A binder for this site on a bacterial nuclear transport factor 2 family protein faced a mixed chemical surface. Greasy side chains lay beside amides and a histidine on the target's strands, with arginines nearby and a polar helix alongside. Covering nonpolar groups is generally favorable, but covering polar ones strips away their water, a cost that only suitable new partners can repay.

The target sequence was: MTVLFDDRSDDELLLIFEPMMENCLAGSNEIDHARHVRDFTDRLRNIVTRENLESQCADYQPRLGRFGKREFVCLFRRESSVAVVWRQFFTNSEDEFVNQANFVLVDGRVLIDHCLVC

The starting minibinder, 86 residues long, was: SEERKEEFKEELKEKLTEYVEAIAKANGLEPSDIFDLDKLDEEGVDFIDAFDQISDVVTKFNLKLPKDIVKIYVEIFKVLKELQDA

Folding the sequences together gives this model.
Amino acid sequence: MTVLFDDRSDDELLLIFEPMMENCLAGSNEIDHARHVRDFTDRLRNIVTRENLESQCADYQPRLGRFGKREFVCLFRRESSVAVVWRQFFTNSEDEFVNQANFVLVDGRVLIDHCLVC
Amino acid sequence: SEERKEEFKEELKEKLTEYVEAIAKANGLEPSDIFDLDKLDEEGVDFIDAFDQISDVVTKFNLKLPKDIVKIYVEIFKVLKELQDA
């Protein structure tokens, strides 16, 4: 099928990406590694191990609480991926953070290949 | 225009350098421990790919990001958007 990123509008792409990111962040909030990496490429899963996730959560959760709302900022289309930027909030902070992720197609499935919140 | 594109590319080099240096400083590292800054001077550099590689290092080693890194990050993406639209 031609489920290429170029065949879809930004809004159509976000309909796909938003629930993936929501699940990813929920996994982090719950410190549930399997849920967190559910949609990751194998490459990213090798970087974001259970120990890595637990260490990240031990750092941010006491300071910031849990991931809260996201506000879409922009999206960049590449040949085989889409980079998305959101404004990210946490429950225990009034500061604005950046949530950035890259989405790729692997064997017809949309996966997350990069992600960072800062 | 090509002049505007070159201005945006130069600005991206500066901001990405600042980004790497800020991360390195926050973690007691050298910039080269995070990313080879000489790659930003190469012809045909892919700034999004450079940012992705930096992000991988930050994630893999659980590096601390200073609070004000968000400003640098937002500026990078604003310039990237302008470059894409130019």
């Amino acid at each position: 099928m031609t489920v290429l990123f170029d065949d879809r509008s930004d809004d159509e792409l976000l309909l796909i990406f938003e629930p993936m990111m929501e699940n990813c962040l929920a996994g982090s909030n719950e410190i549930d590694h399997a849920r967190h990496v559910r949609d990751f490429t194998d490459r990213l899963r090798n970087i974001v191990t259970r120990e890595n996730l637990e260490s990240q959560c031990a750092d941010y959760q006491p300071r910031l609480g849990r991931f809260g709302k996201r506000e879409f900022v922009c999206l960049f289309r590449r040949e085989s991926s889409v980079a998305v930027v959101w404004r990210q909030f946490f429950t225990n902070s009034e500061d604005e953070f950046v949530n950035q992720a890259n989405f790729v197609l692997v064997d017809g499935r949309v996966l997350i290949d990069h992600c960072l919140v800062c | 225009s090509e002049e505007r594109k070159e201005e945006f590319k130069e600005e991206l080099k500066e901001k990405l350098t600042e980004y790497v240096e800020a991360i390195a400083k926050a973690n007691g590292l050298e910039p080269s421990d995070i990313f080879d800054l000489d790659k930003l001077d190469e012809e045909g550099v892919d700034f999004i790919d450079a940012f992705d590689q930096i992000s991988d290092v930050v994630t893999k080693f659980n590096l601390k990001l200073p609070k004000d890194i968000v400003k640098i990050y937002v500026e990078i993406f604003k310039v990237l958007k302008e470059l894409q639209d130019a």

The binder met the target through its third and fourth helices and the adjoining loops. All structures and effects on binding described here came from computation, and none was measured in an experiment. Each mutant was built from and compared with the parent sequence, meaning the best design up to that point, and all mutations were in the binder.

## Mutant 1: positions 62 and 77

The first mutant combined N to Y at position 62 with F to R at position 77. Loop residue N62 had hydrogen-bonded to target S55 and touched target Q56, while F77, in helix 4, had rested against target F76, V85 and Q100. The pair ranked far worse, and no reliable complex was predicted. A charge in that largely greasy patch was a plausible cause, though neither mutation was tested alone.

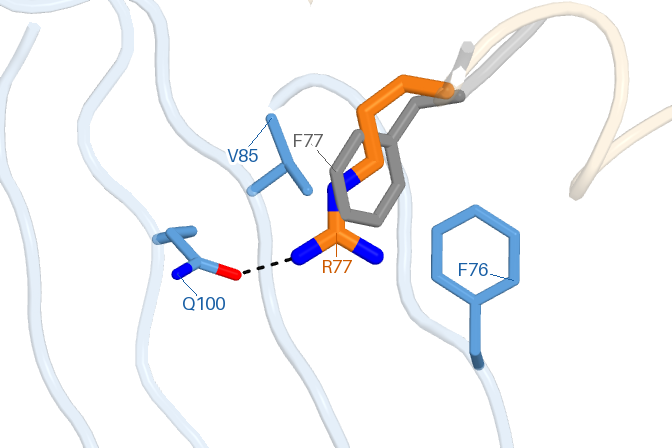
F to R at position 77, with the old side chain gray, the new one orange, and target F76, V85 and Q100 blue. Only one of the repeated predictions is pictured each time, with dashes for its possible hydrogen bonds; the description keeps to bonds found in a majority of the models.

## Mutant 2: position 56

D to A at position 56 changed a helix 3 residue that formed a salt bridge with target R43, hydrogen-bonded to target H114 and touched target I47. The mutant ranked worse, and its placement became uncertain. Alanine could supply neither polar interaction, which probably accounted for the drop.

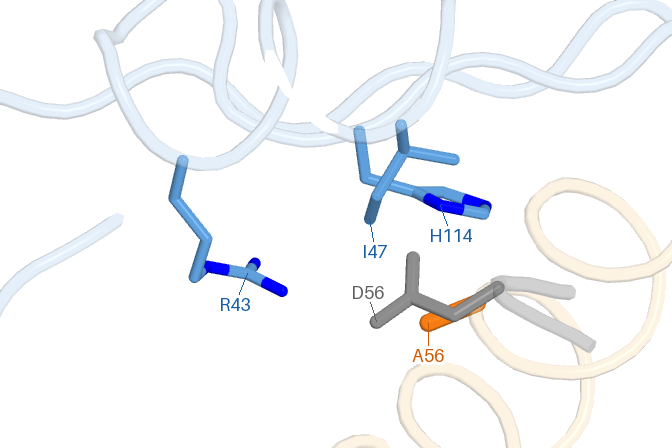
D to A at position 56, with target R43, I47 and H114.

## Mutant 3: positions 52 and 62

D to F at position 52 came with N to R at position 62. In helix 3, D52 had paired with target R78, hydrogen-bonded to target N102 and touched target H114; N62 had met target S55 and Q56. This mutant ranked better and became the parent sequence.

F52 lay against target A83, Q100, N102 and H114, while R62 kept the loop's partners and added a hydrogen bond to the backbone of target S55. Broader packing, the added bond or both may have outweighed the lost salt bridge.

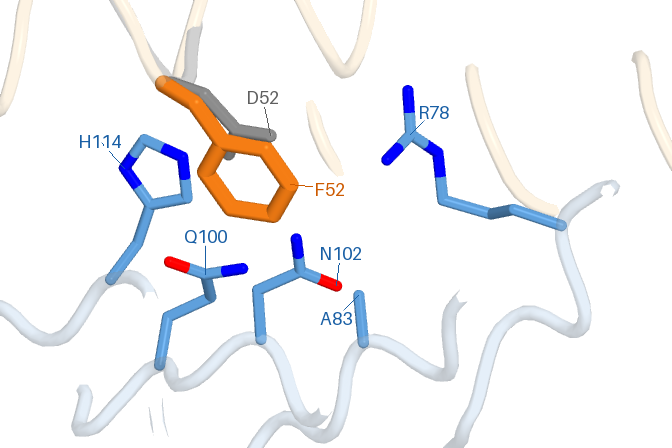
D to F at position 52, among target R78, A83, Q100, N102 and H114.

## Mutant 4: position 80

L to F at position 80 enlarged a helix 4 side chain that leaned on target F76. The result ranked worse. The new ring touched the same target residue, so the contacts did not explain the decline.

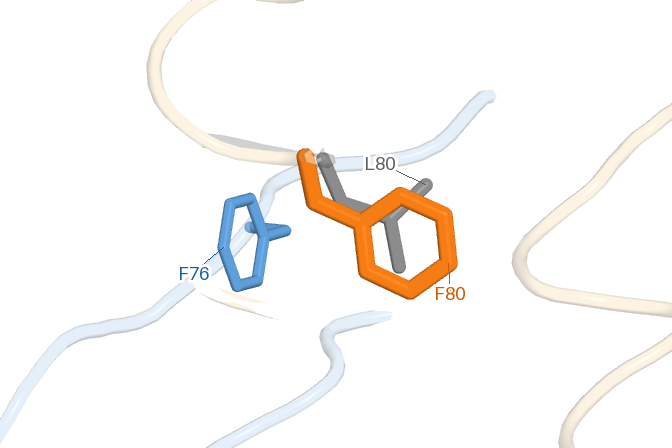
L to F at position 80, beside target F76.

## Mutant 5: positions 52 and 62

F to P at position 52 and R to K at position 62 replaced the ring covering target A83, Q100, N102 and H114 and the arginine bonded to target S55. The mutant ranked far worse and could not be placed with confidence. Proline lacks a backbone amide hydrogen and may have distorted helix 3, although the lysine's share was not separated.

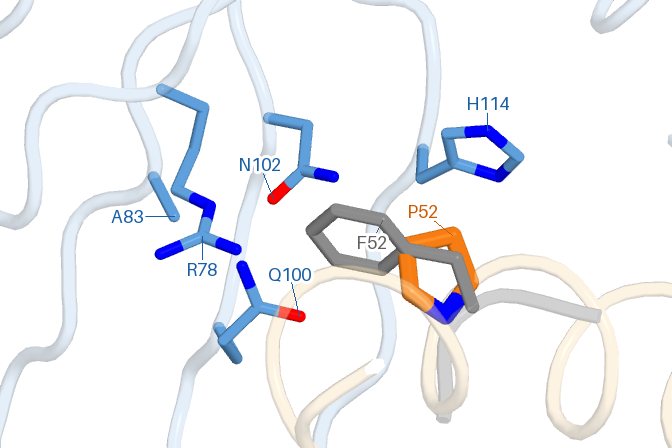
F to P at position 52, with target A83, Q100, N102 and H114.

## Mutant 6: position 65

L to K at position 65 altered a loop residue that only grazed target C118. It ranked far worse. K65 made faint contact with target F97 and C118, while binder R62 lost its hydrogen bonds to target S55 and its contact with target Q56. The leucine had perhaps held the loop in shape, a role that needs little direct contact with the target.

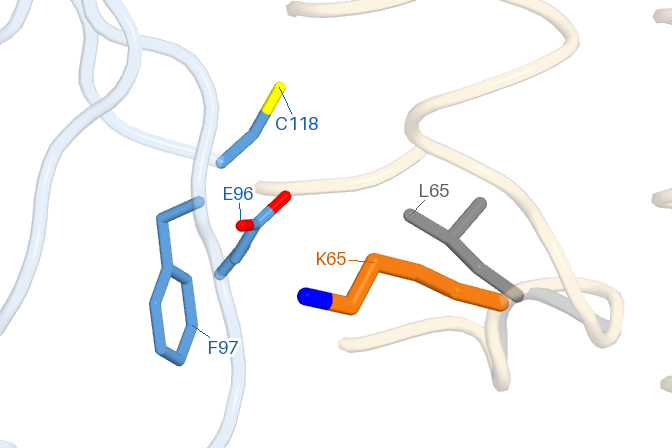
L to K at position 65, with the old binder overlaid on the new pose near target E96, F97 and C118.

## Mutant 7: positions 48, 56 and 70

This mutant carried I to E at position 48, D to W at position 56 and V to T at position 70. I48 had touched target F76 and R78, D56 had engaged target R43, I47 and H114, and V70 had brushed target V98 and C118. It ranked far worse, leaving no trustworthy model of the complex. Losing D56 had already proved costly alone and probably contributed again.

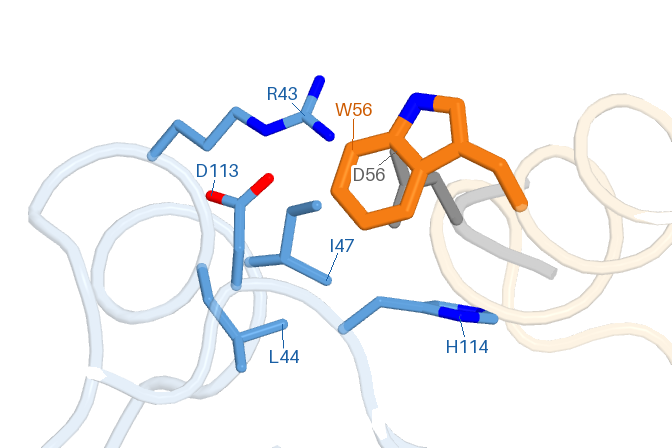
D to W at position 56, with target R43, I47 and H114.

## Mutant 8: position 48

I to V at position 48 trimmed one carbon from the helix 3 residue resting on target F76 and R78. The mutant ranked worse. V48 still met target R78 but no longer target F76, and binder R62 lost its bond to the backbone of target S55. Isoleucine's extra reach appeared to matter.

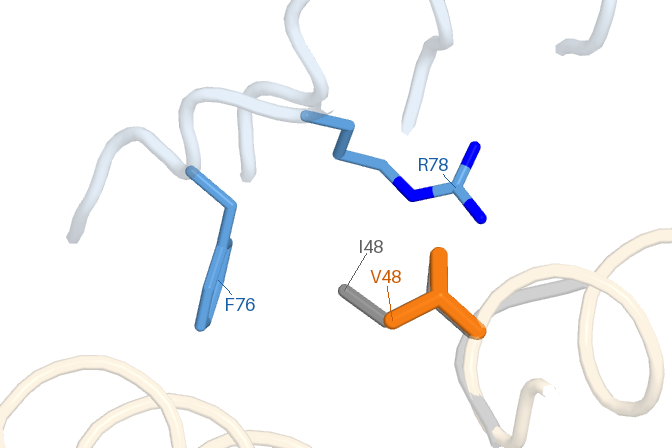
I to V at position 48, beside target F76 and R78.

## Mutant 9: position 73

Y to H at position 73 put a smaller ring in helix 4, where tyrosine had lain against target V98, Q100 and C118. This ranked far better and was carried forward.

H73 stayed against target V98 and C118 and now hydrogen-bonded to target Q100. Binder F77 also reached target V98, while binder S55 lost its packing against target L116. Histidine probably suited this spot because it gave the glutamine a polar partner while still covering the nonpolar neighbors.

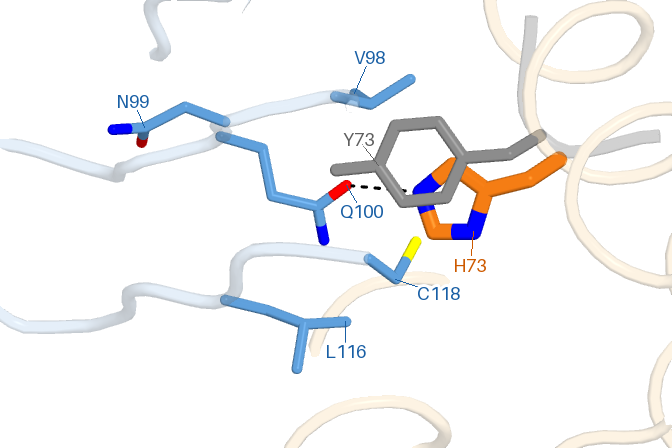
Y to H at position 73, among target V98, Q100, L116 and C118.

## Mutant 10: positions 56 and 80

D to V at position 56 was paired with L to Y at position 80, replacing the acid bonded to target R43 and H114 and the leucine on target F76. Together they ranked far worse. V56 retained only target I47, and Y80 stayed on target F76. Binder I48 slipped off that ring, and the bonds from H73 to target Q100 and from R62 to the target backbone disappeared. Both mutations echoed earlier unfavorable ones, so both may have contributed.

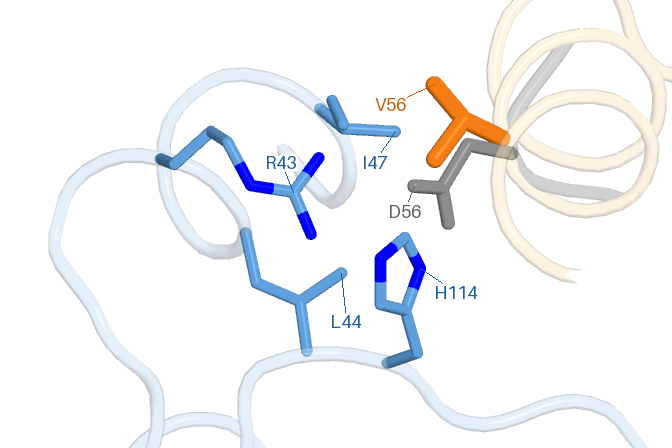
D to V at position 56, with target R43, I47 and H114.

## Mutant 11: position 46

D to S at position 46 exchanged a loop acid, salt-bridged to target R78, for a small neutral residue. The design ranked far worse. S46 hardly reached the arginine, and binder F52 lost contact with target Q100. Binder D49 formed its own salt bridge with target R78, which suggested that the location of the acid mattered as well as its charge.

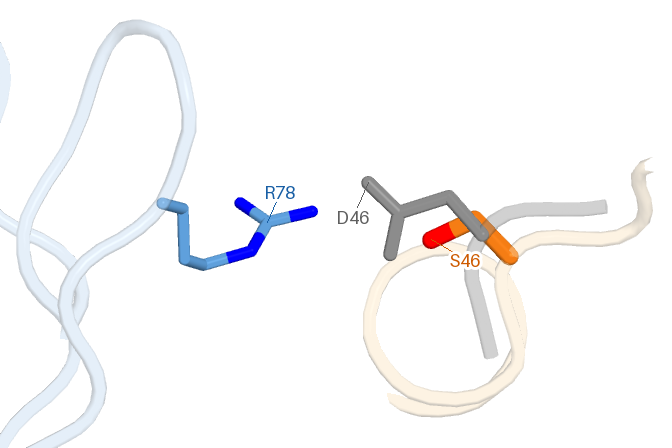
D to S at position 46, beside target R78.

## Mutant 12: position 55

S to G at position 55 removed the side chain of a helix 3 residue that, in this parent sequence, hydrogen-bonded to target Q100. The mutant ranked better and was kept. G55 only skimmed target H114 and L116, but binder F52 gained a backbone hydrogen bond to target H114. Glycine usually destabilizes helices, yet here it may have let the helix settle closer to the target.

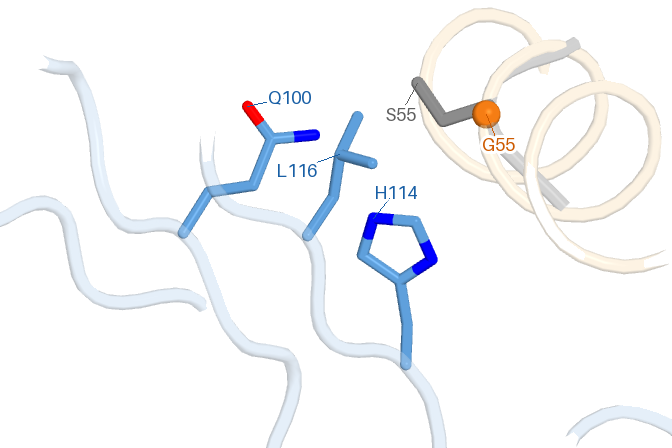
S to G at position 55, with target Q100, H114 and L116.

## Mutant 13: position 52

F to N at position 52 put a small amide in place of the ring spanning target A83, Q100, N102 and H114. It ranked far worse. The asparagine touched only target H114, without the backbone bond. Binder H73 lost its bond to target Q100 and F77 left target V98, although binder L65 and I69 gained contact with target C118. The position seemed to need nonpolar bulk.

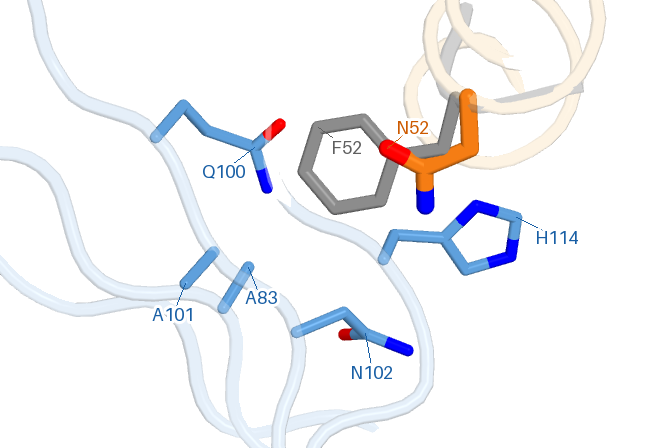
F to N at position 52, among target A83, Q100, N102 and H114.

## Mutant 14: positions 52, 59 and 77

F to H at position 52, T to W at position 59 and F to M at position 77 were made together. The phenylalanines had covered the target's strands around H114 and V85, respectively, while T59 had touched target I47 and made a backbone hydrogen bond to target N52. The combination ranked far worse.

H52 lost target A83 and Q100, and M77 lost target F76 and Q100. W59 kept the backbone bond but traded target I47 for target V48, Q56 and L116. Thinner coverage of the strands or crowding by tryptophan could have been responsible.

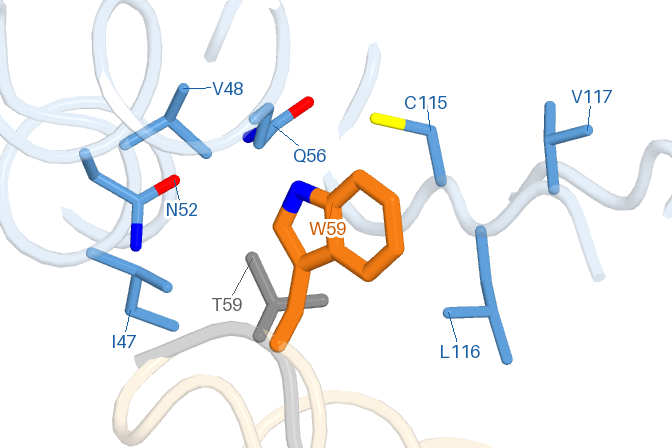
T to W at position 59, with target I47, V48, N52, Q56 and L116.

## Mutant 15: position 81

K to F at position 81 replaced a helix 4 lysine lying along target F76. The mutant ranked about the same and was not kept. F81 touched target C74 as well as F76, but the wider contact brought no predicted benefit, perhaps because lysine's hydrocarbon stem already served well enough.

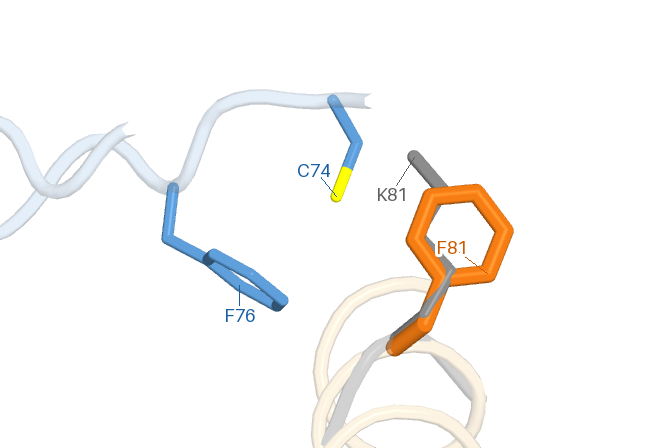
K to F at position 81, beside target C74 and F76.

## Mutant 16: positions 49, 52 and 77

This mutant joined D to W at position 49, F to I at position 52 and F to W at position 77. D49 had scarcely met target R78; F52 had covered target A83, Q100, N102 and H114; and F77 had touched target F76, V85, V98 and Q100. It ranked better and became the parent sequence.

W49 remained peripheral, and I52 kept only the packing against target N102 and H114. W77 left target V98, as did H73, but added a hydrogen bond to target Q100. Binder L65 and V70 settled against target C118, and K81 reached target C74. Tryptophan's combination of a broad ring and a hydrogen-bond donor may have helped, but no single mutation could be credited.

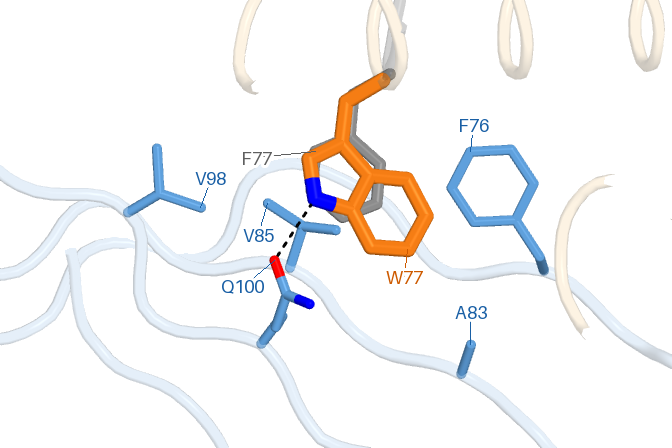
F to W at position 77, among target F76, V85, V98 and Q100.

## Mutant 17: position 62

R to K at position 62 shortened the residue that touched target Q56 and hydrogen-bonded to both the side chain and backbone of target S55. The ranking was essentially unchanged, and arginine stayed. K62 merely rested against target S55, suggesting that those hydrogen bonds added little in this background.

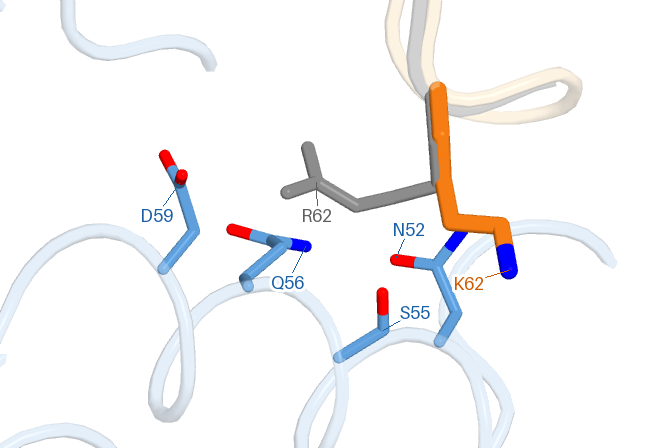
R to K at position 62, with target N52, S55, Q56 and D59.

## Mutant 18: positions 48, 55 and 84

I to S at position 48 accompanied G to R at position 55 and Q to M at position 84. I48 had contacted target F76 and R78, G55 had sat near target H114 and L116, and Q84 had touched target F76 while hydrogen-bonding to the backbone of target L75. The mutant ranked far worse, with no dependable bound arrangement. Arginine may not have fitted where glycine sat, and the other mutations probably sacrificed useful contacts.

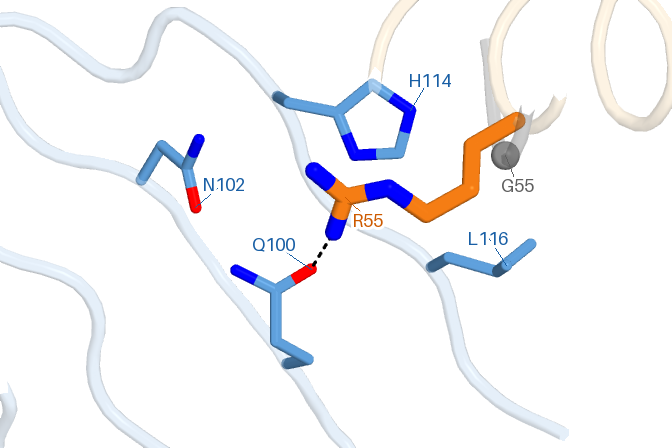
G to R at position 55, with target Q100, N102, H114 and L116.

## Mutant 19: positions 46 and 84

D to Q at position 46 and Q to Y at position 84 replaced the acid paired with target R78 and the amide bonded to the backbone of target L75. This pair ranked far worse. Q46 made only glancing contact with the arginine, and Y84 lay on target F76 without the backbone bond. Binder H73 regained target V98, while L65 lost target C118. As with serine at position 46, the missing charge was a likely contributor.

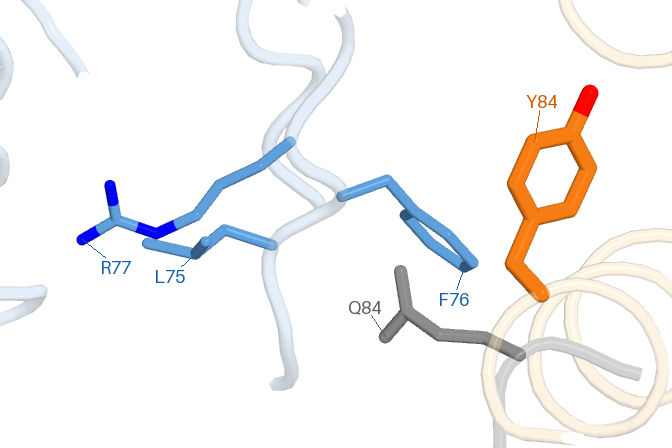
Q to Y at position 84, beside target L75, F76 and R77.

## The resulting design

Mutant 16 was the best overall and ranked far better than the start, from which it differed by W49, I52, G55, R62, H73 and W77. Its interface was predicted with confidence.

Its sequence was: SEERKEEFKEELKEKLTEYVEAIAKANGLEPSDIFDLDKLDEEGVDFIWAFIQIGDVVTKFRLKLPKDIVKIHVEIWKVLKELQDA

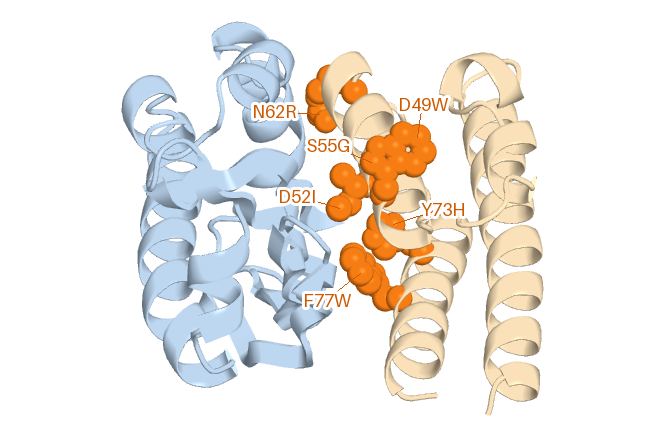
The whole final complex, with the target pale blue, the binder pale orange and side chains that differ from the start as orange spheres.

The predictions favored a binder with acids at positions 46 and 56, facing target R78 and R43. Between them, helix 3 did best with isoleucine at 48, a substantial nonpolar residue such as phenylalanine or isoleucine at 52, and glycine at 55. On helix 4, they favored rings able to cover the strands while hydrogen-bonding to target Q100: histidine at 73 and, less certainly, tryptophan at 77. Leucine was preferred at 65 and 80, whereas position 62 accepted arginine or lysine and position 81 lysine or phenylalanine.

The changes to avoid, by these predictions, were neutralizing either acid, shortening I48, making position 52 polar, placing lysine at 65 and putting an aromatic ring at 80. Proline at 52 and arginine at 55 or 77 also looked unfavorable, though each was seen only alongside other mutations.